Shaping a nanobody interface against a repressor of arsenical resistance

An exposed strand edge beside a helix poses a mixed chemical problem for a binder. The strand offers backbone groups that need hydrogen-bond partners, the side chains between strand and helix are largely hydrophobic, and the end of the helix carries both positive and negative charges. Such is the site that a nanobody (VHH) faces on the repressor of arsenical resistance from Lactobacillales. All structures here are predictions, and every effect on binding is computed from their interfaces rather than measured.

Target sequence: MKTVELFEPAMCCATGVCGPSVNPELLMITGAFEAMSKVDGVQATRYNLSNNPDTFSQRADILAAMADDTETNLPITVVDGEIVKQGTYPTLEELGHYTGLVFVPADENKGCCGGSGCC

Starting nanobody sequence: DVQLVESGGGLVQPGGSLRLSCAASGFTDGPRDMGWFRQAPGKEREFIGTINNSASFVVYAVSEKGRFTISRDNSKNTLYLQMNSLRPEDTAVYYCARRKTPSQYMADAYWGQGTLVTVSS

Here is the predicted structure of the unmutated complex.
């Protein structure tokens, strides 16, 4: 069993993909975590400060890593209970390394709504 | 009356190719994420890969990348698995699965009855 936990800054909804202006990085992360939820042997969970504040407050390692600067120190990626990345979202290659999977986005529309900060 | 029916299995020589299909019928809730699994004799069921509802994202087990390709045609409610460079180790019953809700693990999926692929020289 591989566990992947993503601790994210405050968001308007659980995925951060809410409304007409879509952050492509969040769309990619949303797709990857949804895909991981379908795989037996991988448990992938996202937490954010707006929807899951108690989860953050119960994790001393996360509180220490966030310090006083949630915009700089989040997101935090935890694999099997160990922080492996902080400050930026994991790439698809990194998630594949952590989980033994290969994530393949389609070639369509990645640049328009798939690019970071696009739309 | 939801149903998933796999087809396209059969006997193929090593190095050969097969294309499996999974026809979905009776679903009224729009496209859902779908996936392919297989079970070889005496082994536990093995994840092959999944594709999201819009076909914009595919995930493969790392061991299958490069030989197998998952695609779907939502206008036909059909999921596909293209298998190339087949090996005797690929011999298994191949299962299609369809997620019941956007938020559930595949353990609560609808499953087809499977199609047998035999790779033998």
């Amino acid at each position: 069993m591989k566990t992947v936990e993503l601790f994210e800054p405050a968001m308007c909804c659980a995925t951060g993909v809410c409304g007409p202006s879509v952050n492509p990085e969040l769309l990619m992360i949303t797709g990857a975590f949804e895909a991981m939820s379908k795989v037996d042997g991988v448990q992938a969970t996202r937490y954010n400060l707006s929807n899951n504040p108690d989860t953050f407050s119960q994790r001393a390692d996360i509180l220490a890593a966030m310090a006083d600067d949630t915009e700089t120190n989040l997101p935090i990626t935890v694999v099997d209970g160990e922080i492996v990345k902080q400050g930026t979202y994991p790439t698809l290659e990194e998630l594949g390394h952590y989980t033994g999977l290969v994530f393949v986005p389609a070639d369509e529309n990645k640049g328009c709504c798939g690019g970071s900060g696009c739309c | 009356d939801v149903q998933l029916v796999e087809s396209g299995g059969g006997l193929v020589q090593p190095g050969g190719s097969l294309r499996l299909s999974c026809a979905a019928s009776g679903f009224t809730d729009g496209p859902r994420d779908m996936g392919w699994f297989r079970q070889a004799p005496g082994k536990e069921r093995e994840f092959i890969g999944t594709i999201n509802n819009s076909a914009s994202f595919v995930v493969y087990a790392v061991s299958e990348k490069g030989r197998f390709t998952i695609s779907r045609d939502n206008s036909k409610n059909t999921l596909y698995l293209q298998m190339n460079s087949l090996r005797p180790e690929d011999t298994a019953v191949y299962y299609c699965a369809r997620r019941k809700t956007p938020s559930q693990y595949m353990a609560d999926a609808y499953w087809g009855q499977g199609t047998l692929v035999t790779v033998s020289s």

Numbering is sequential along each chain and follows no antibody scheme. In the starting model, binder residues S56, V58, Y60 and V62, in CDR2 and the framework after it, form backbone hydrogen bonds with target A106, V104, V102 and G100, respectively. Binder F47, F57 and V59 cover the neighbouring hydrophobic surface. At the helix, binder D33 and R99 meet target K38, while binder Y105 rests against target S37. Each step is compared with the template, the best design so far, which is initially the starting nanobody.

Step 1 makes D33S/S54G, and the modelled interface deteriorates sharply. In the template, D33 of CDR1 lies against target K38 and forms a salt bridge with it, despite the like charge of target E34 nearby. Binder S54, in CDR2, has no stable contact. The variant cannot be placed on the target with confidence, so its contacts are unknown. Loss of the salt bridge is a plausible cause, although glycine may also loosen CDR2.

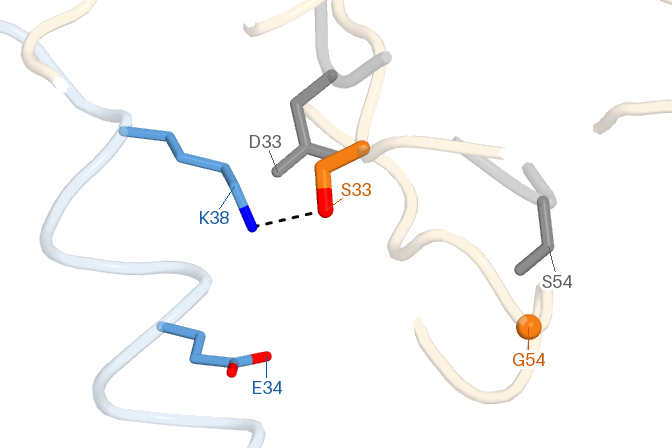
D33S/S54G near target E34 and K38, with old side chains in gray, new ones in orange and target residues in blue. Here and below, any dashes link polar atoms that lie close in one sampled model; only those that persist from model to model count as bonds in the text.

Step 2, Q104S/Y105H in CDR3, is predicted to be neutral. Binder Q104 only grazes target S37, and serine makes no lasting contact. Binder Y105 packs against the same target residue, which the smaller histidine just reaches. The tyrosine's packing thus appears to be worth little. A tie leaves the template as it is.

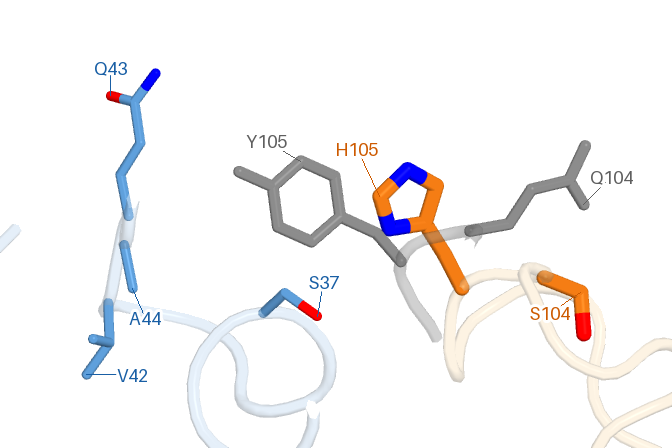
Q104S/Y105H with target S37, V42, Q43 and A44.

With V59T in step 3, predicted binding is essentially unchanged. Threonine has nearly the shape of valine, and at this CDR2 position it sits against target L101 and F103 just as valine does. Binder V62 also picks up a contact with target L101. The hydroxyl seems tolerated but brings no advantage, so valine stays.

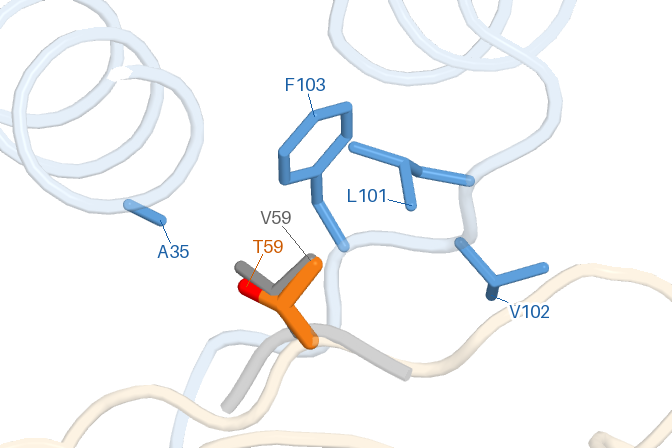
V59T with target A35, L101, V102 and F103.

Step 4 introduces T50S/M106V and gives a predicted loss. Binder T50 in CDR2 and M106 in CDR3 each brush target K38, and with both shortened the model finds no reliable binding arrangement. Such light contacts do not explain the result. These residues might help support the binder's own loops.

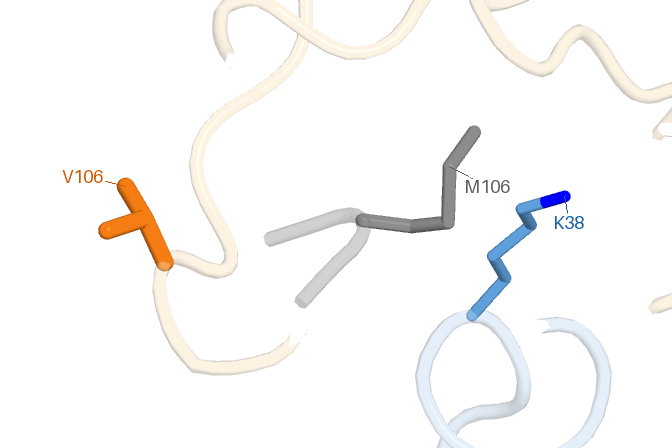
M106V beside target K38, with the variant laid onto the template's pose.

S103Y, in step 5, leaves the score about level. Neither serine nor the much larger tyrosine holds a contact with the target from this CDR3 position, although binder V62 again gains one with target L101. An aromatic ring has little to offer where it finds no surface to cover.

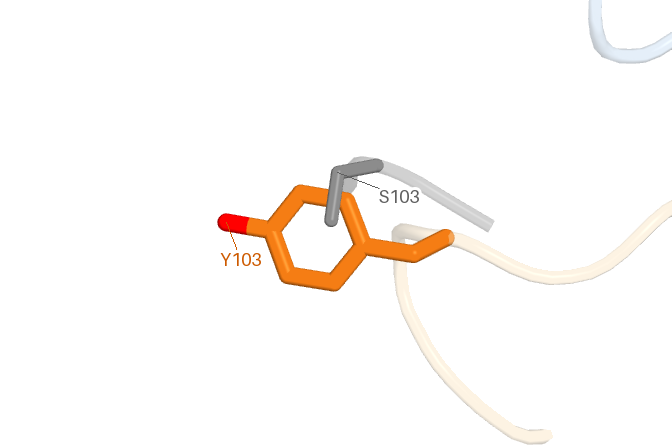
S103Y in the binder, with no target residue close enough to be drawn.

In step 6, D33R/V59A makes predicted binding much weaker. The template's salt bridge from D33 to target K38 is no longer possible, and arginine would bring a positive charge toward that lysine. Alanine would also cover less of target L101 and F103 than binder V59 does. Either edit could contribute, and the variant's placement is too uncertain to show new contacts.

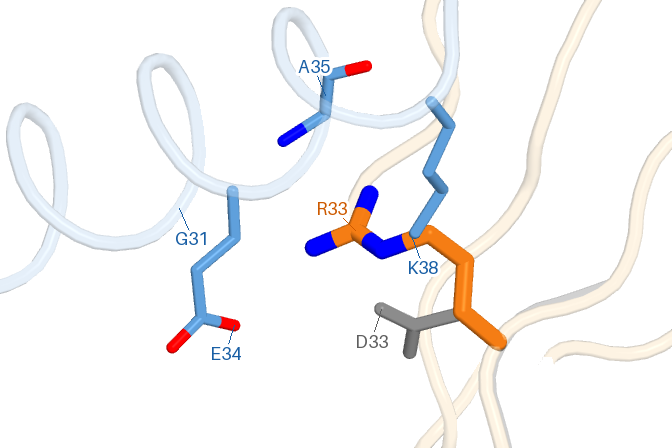
D33R laid onto the template's pose, with target G31, E34, A35 and K38.

Step 7 pairs two CDR2 edits, T50E/N52W, and the modelled interface is about as good as before. Binder N52 hardly reaches target K38, whereas tryptophan spreads across target G31, E34, A35 and K38. Glutamate at binder position 50 only skims K38, as threonine does. Elsewhere, binder V62 gains packing with target L101 but loses its hydrogen bond to target G100, and binder F47 loses touch with L101. The gains on the helix may be offset along the strand, and the pair is not kept.

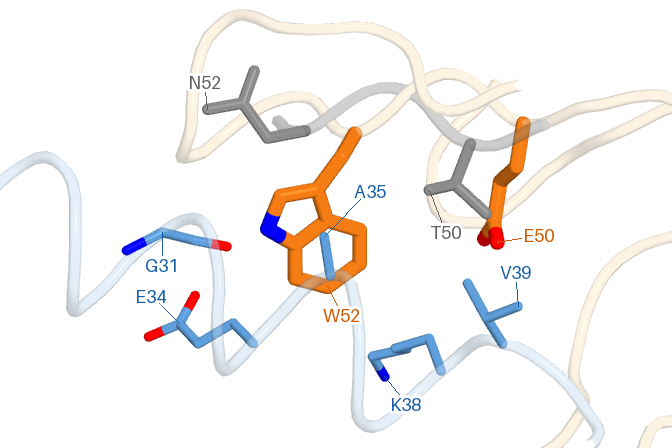
T50E/N52W with target G31, E34, A35, K38 and V39.

Y105N, in step 8, is predicted to be neutral. The binder's tyrosine gives up its packing against target S37, and asparagine makes only glancing contact with target S37, K38 and D40. As with histidine, the position seems to manage without the tyrosine ring.

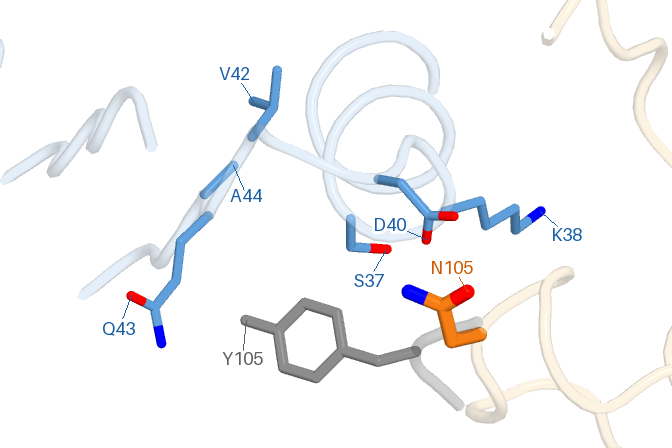
Y105N with target S37, K38, D40 and V42.

Step 9, D33W, is inferior by the score. Tryptophan cannot replace the aspartate's salt bridge to target K38, and no trustworthy pose emerges. Because this edit comes alone, it shows that binder D33 matters to the prediction. Serine, arginine and tryptophan differ widely, yet all lack the negative charge and all occur in inferior variants, which suggests that the charge is what counts.

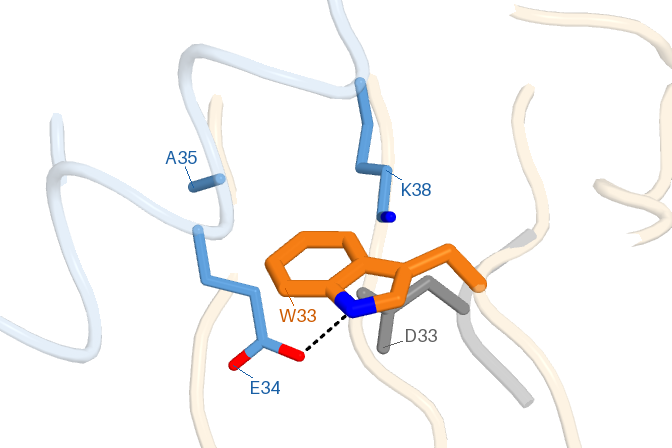
D33W with target E34, A35 and K38.

Step 10 makes I51F/F57S in CDR2, and predicted binding is weaker. Binder F57 lies against target G31, L92, F103 and V104, a nonpolar patch that a small polar serine would cover poorly. Binder I51 has no consistent target contact, but a bulkier residue there could disturb the nanobody's own packing. The model cannot settle on a pose, and the two effects cannot be separated.

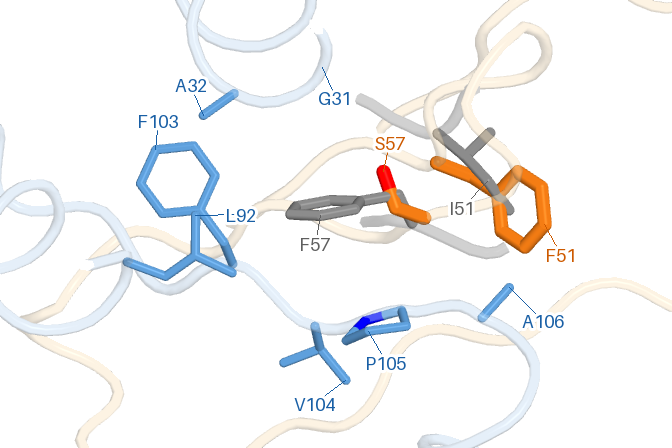
I51F/F57S with target G31, L92, F103 and V104.

With F57L/Y105K in step 11, the modelled interface improves. Leucine at binder position 57 retains only the contact with target F103. At binder position 105, lysine replaces packing against target S37 with a hydrogen bond to its backbone. Carbonyl groups left exposed at the end of a helix are good partners for a lysine's amino group, so this may be the source of the gain, but neither edit is tested alone. Both enter the template.

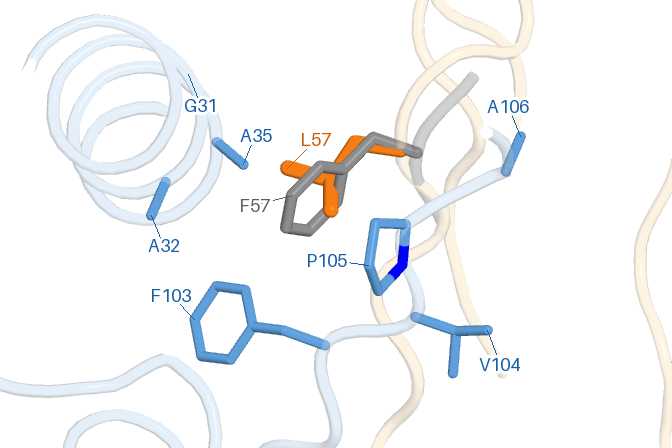
F57L with target G31, A35, F103 and V104.

Step 12, S56N/Q104Y, brings no appreciable predicted change. Binder position 56 bonds to target A106 through its backbone, which asparagine does as readily as serine. Binder Q104 now grazes target K38, and tyrosine there finds no steady partner. Binder L57 loses its contact with target F103 at no evident net cost. The template stays the same.

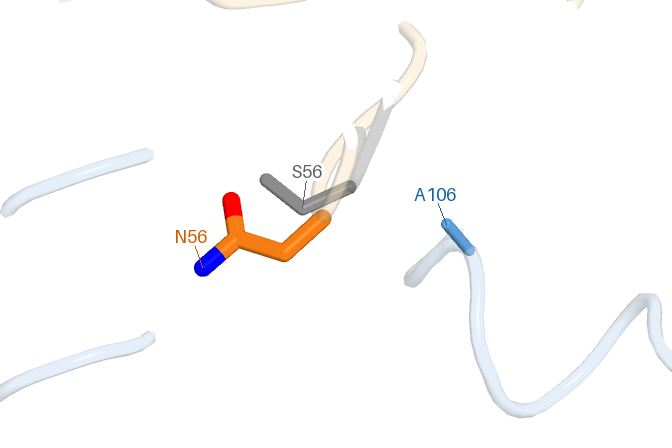
S56N beside target A106.

In step 13, L57F/K105E is predicted to be deleterious. The restored phenylalanine touches target G31, A32, L92, F103 and V104, a wider surface than leucine covers. Glutamate at binder position 105, however, loses the hydrogen bond to target S37 and sits near the like charge of target D40. Repulsion is a reasonable explanation, though the paired edits leave it unproven. Broader packing at one position does not ensure a better design, and L57 and K105 remain.

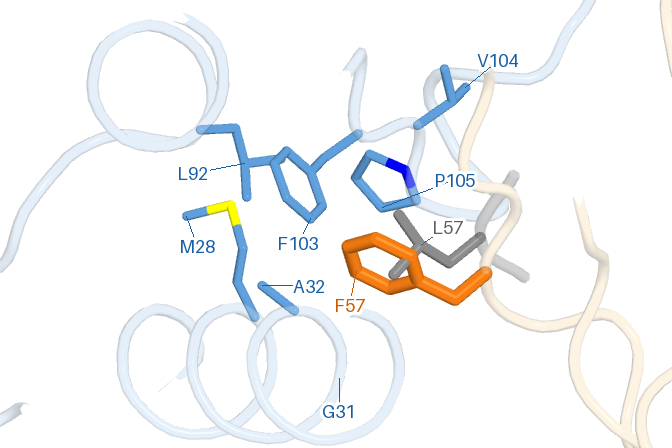
L57F with target G31, A32, L92, F103 and V104.

V58I/R99D, in step 14, makes predicted binding stronger. Binder position 58 keeps its backbone hydrogen bond to target V104. In CDR3, binder R99 holds a positive charge close to target K38, while aspartate preserves the packing and turns that opposition into a salt bridge. Binder M106 also gains a backbone hydrogen bond with K38. The charge reversal looks the likelier cause, and both edits are carried forward.

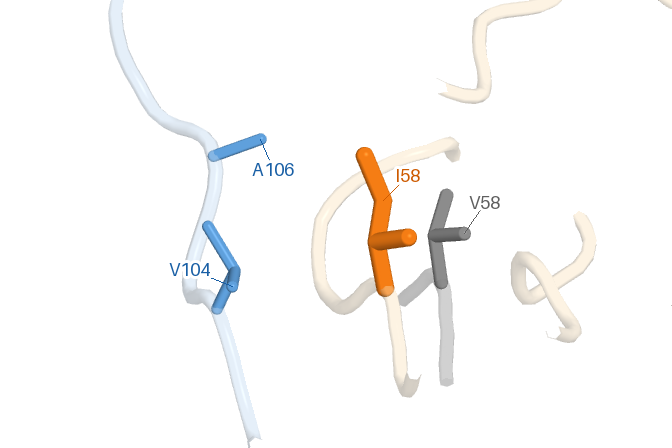
V58I with target V104 and A106.

Step 15 applies the reversion I58V, and the result is comparable by the score. Valine makes the same backbone bond to target V104 and adds a contact with target N109. Since undoing the isoleucine costs little, the previous gain can be assigned mainly to R99D. The template keeps I58.

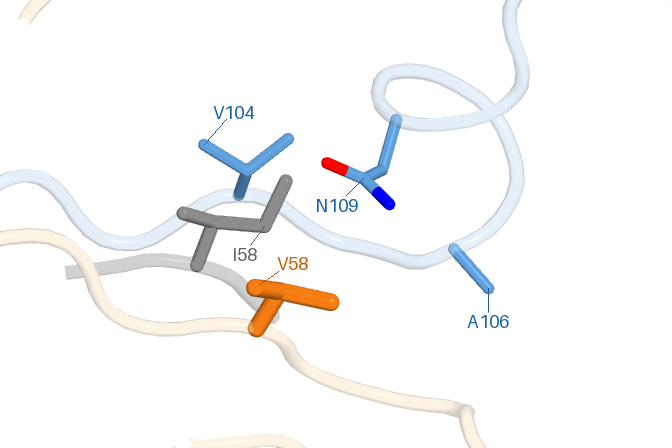
I58V with target V104, A106 and N109.

Step 16, L57V/I58R, produces a large predicted loss. In the current template, binder L57 lies against target G31, F103 and P105, whereas the shorter valine only just reaches target V104. Arginine at binder position 58 retains the backbone bond to V104. Lost hydrophobic cover may account for the decline, although a long charged side chain on the paired strand could carry its own cost.

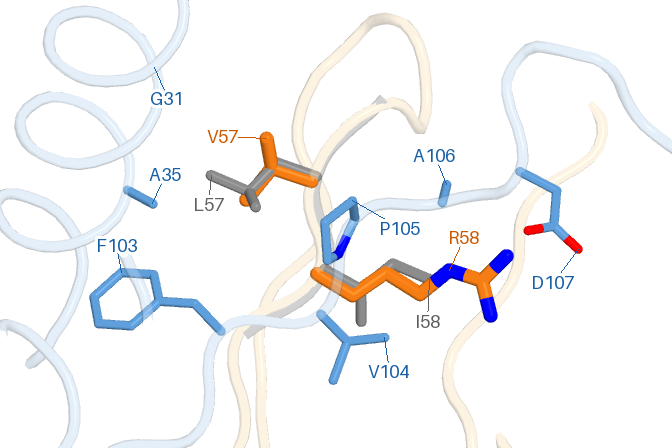
L57V/I58R with target G31, F103, V104 and P105.

In step 17, D99L is predicted to be beneficial. Leucine gives up the salt bridge to target K38 but still packs against that residue, and binder A107 gains a hydrogen bond from its backbone to target D40. A lysine has a hydrocarbon stem as well as a charged tip. One reading of the three residues at binder position 99 is that arginine repels the tip, aspartate relieves the repulsion, and leucine suits the stem while binder D33 supplies the countercharge. The edit is kept.

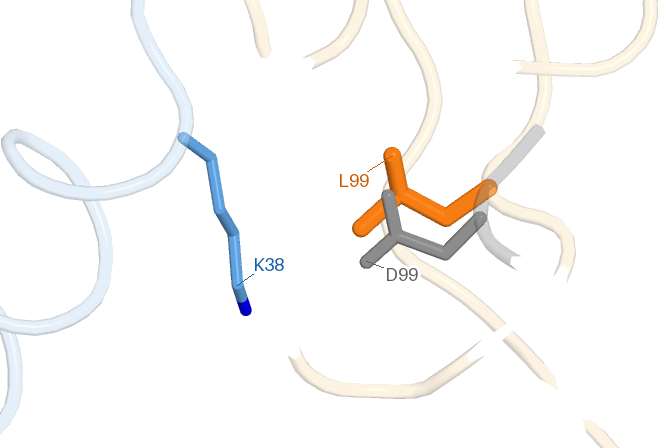
D99L beside target K38.

The best design overall carries F57L/V58I/R99L/Y105K relative to the start. Its predicted binding is much stronger than that of the starting nanobody, and its interface is modelled with confidence.

Final nanobody sequence: DVQLVESGGGLVQPGGSLRLSCAASGFTDGPRDMGWFRQAPGKEREFIGTINNSASLIVYAVSEKGRFTISRDNSKNTLYLQMNSLRPEDTAVYYCARLKTPSQKMADAYWGQGTLVTVSS

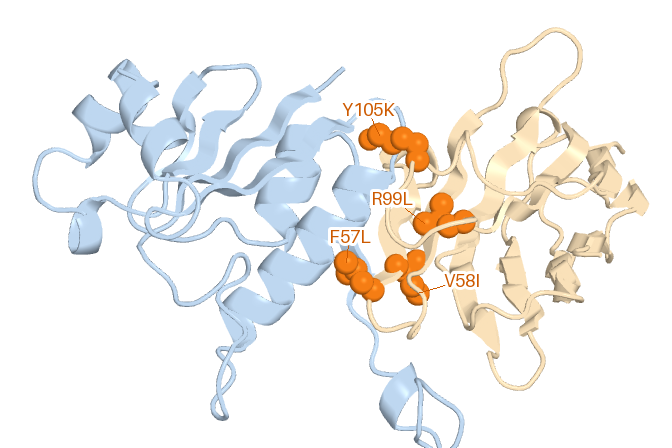
The whole final complex, with the target in pale blue, the binder in pale orange and side chains that differ from the start as orange spheres.

Along the target's strand, the predictions favor a binder that pairs its backbone at positions 56, 58, 60 and 62 with target A106, V104, V102 and G100. Serine or asparagine serves at 56, and valine or isoleucine at 58. The adjacent patch of target V39, L101 and F103 calls for hydrophobic cover from the binder: phenylalanine at 47, a sizeable nonpolar residue such as leucine at 57, and valine or the similarly shaped threonine at 59.

At the helix, the predictions favor surrounding target K38, with binder D33 for its charge, leucine at 99 for packing, and hydrogen bonds from the CDR3 backbone. In the best design, binder K105 bonds to the backbone of target S37, V39 and V42. The choices to avoid are removing the acid at binder position 33 and placing a positive charge at 99. On the less certain evidence of paired edits, small side chains at binder position 57, arginine at 58, an acid at 105, and shortening 50 and 106 together are also disfavored.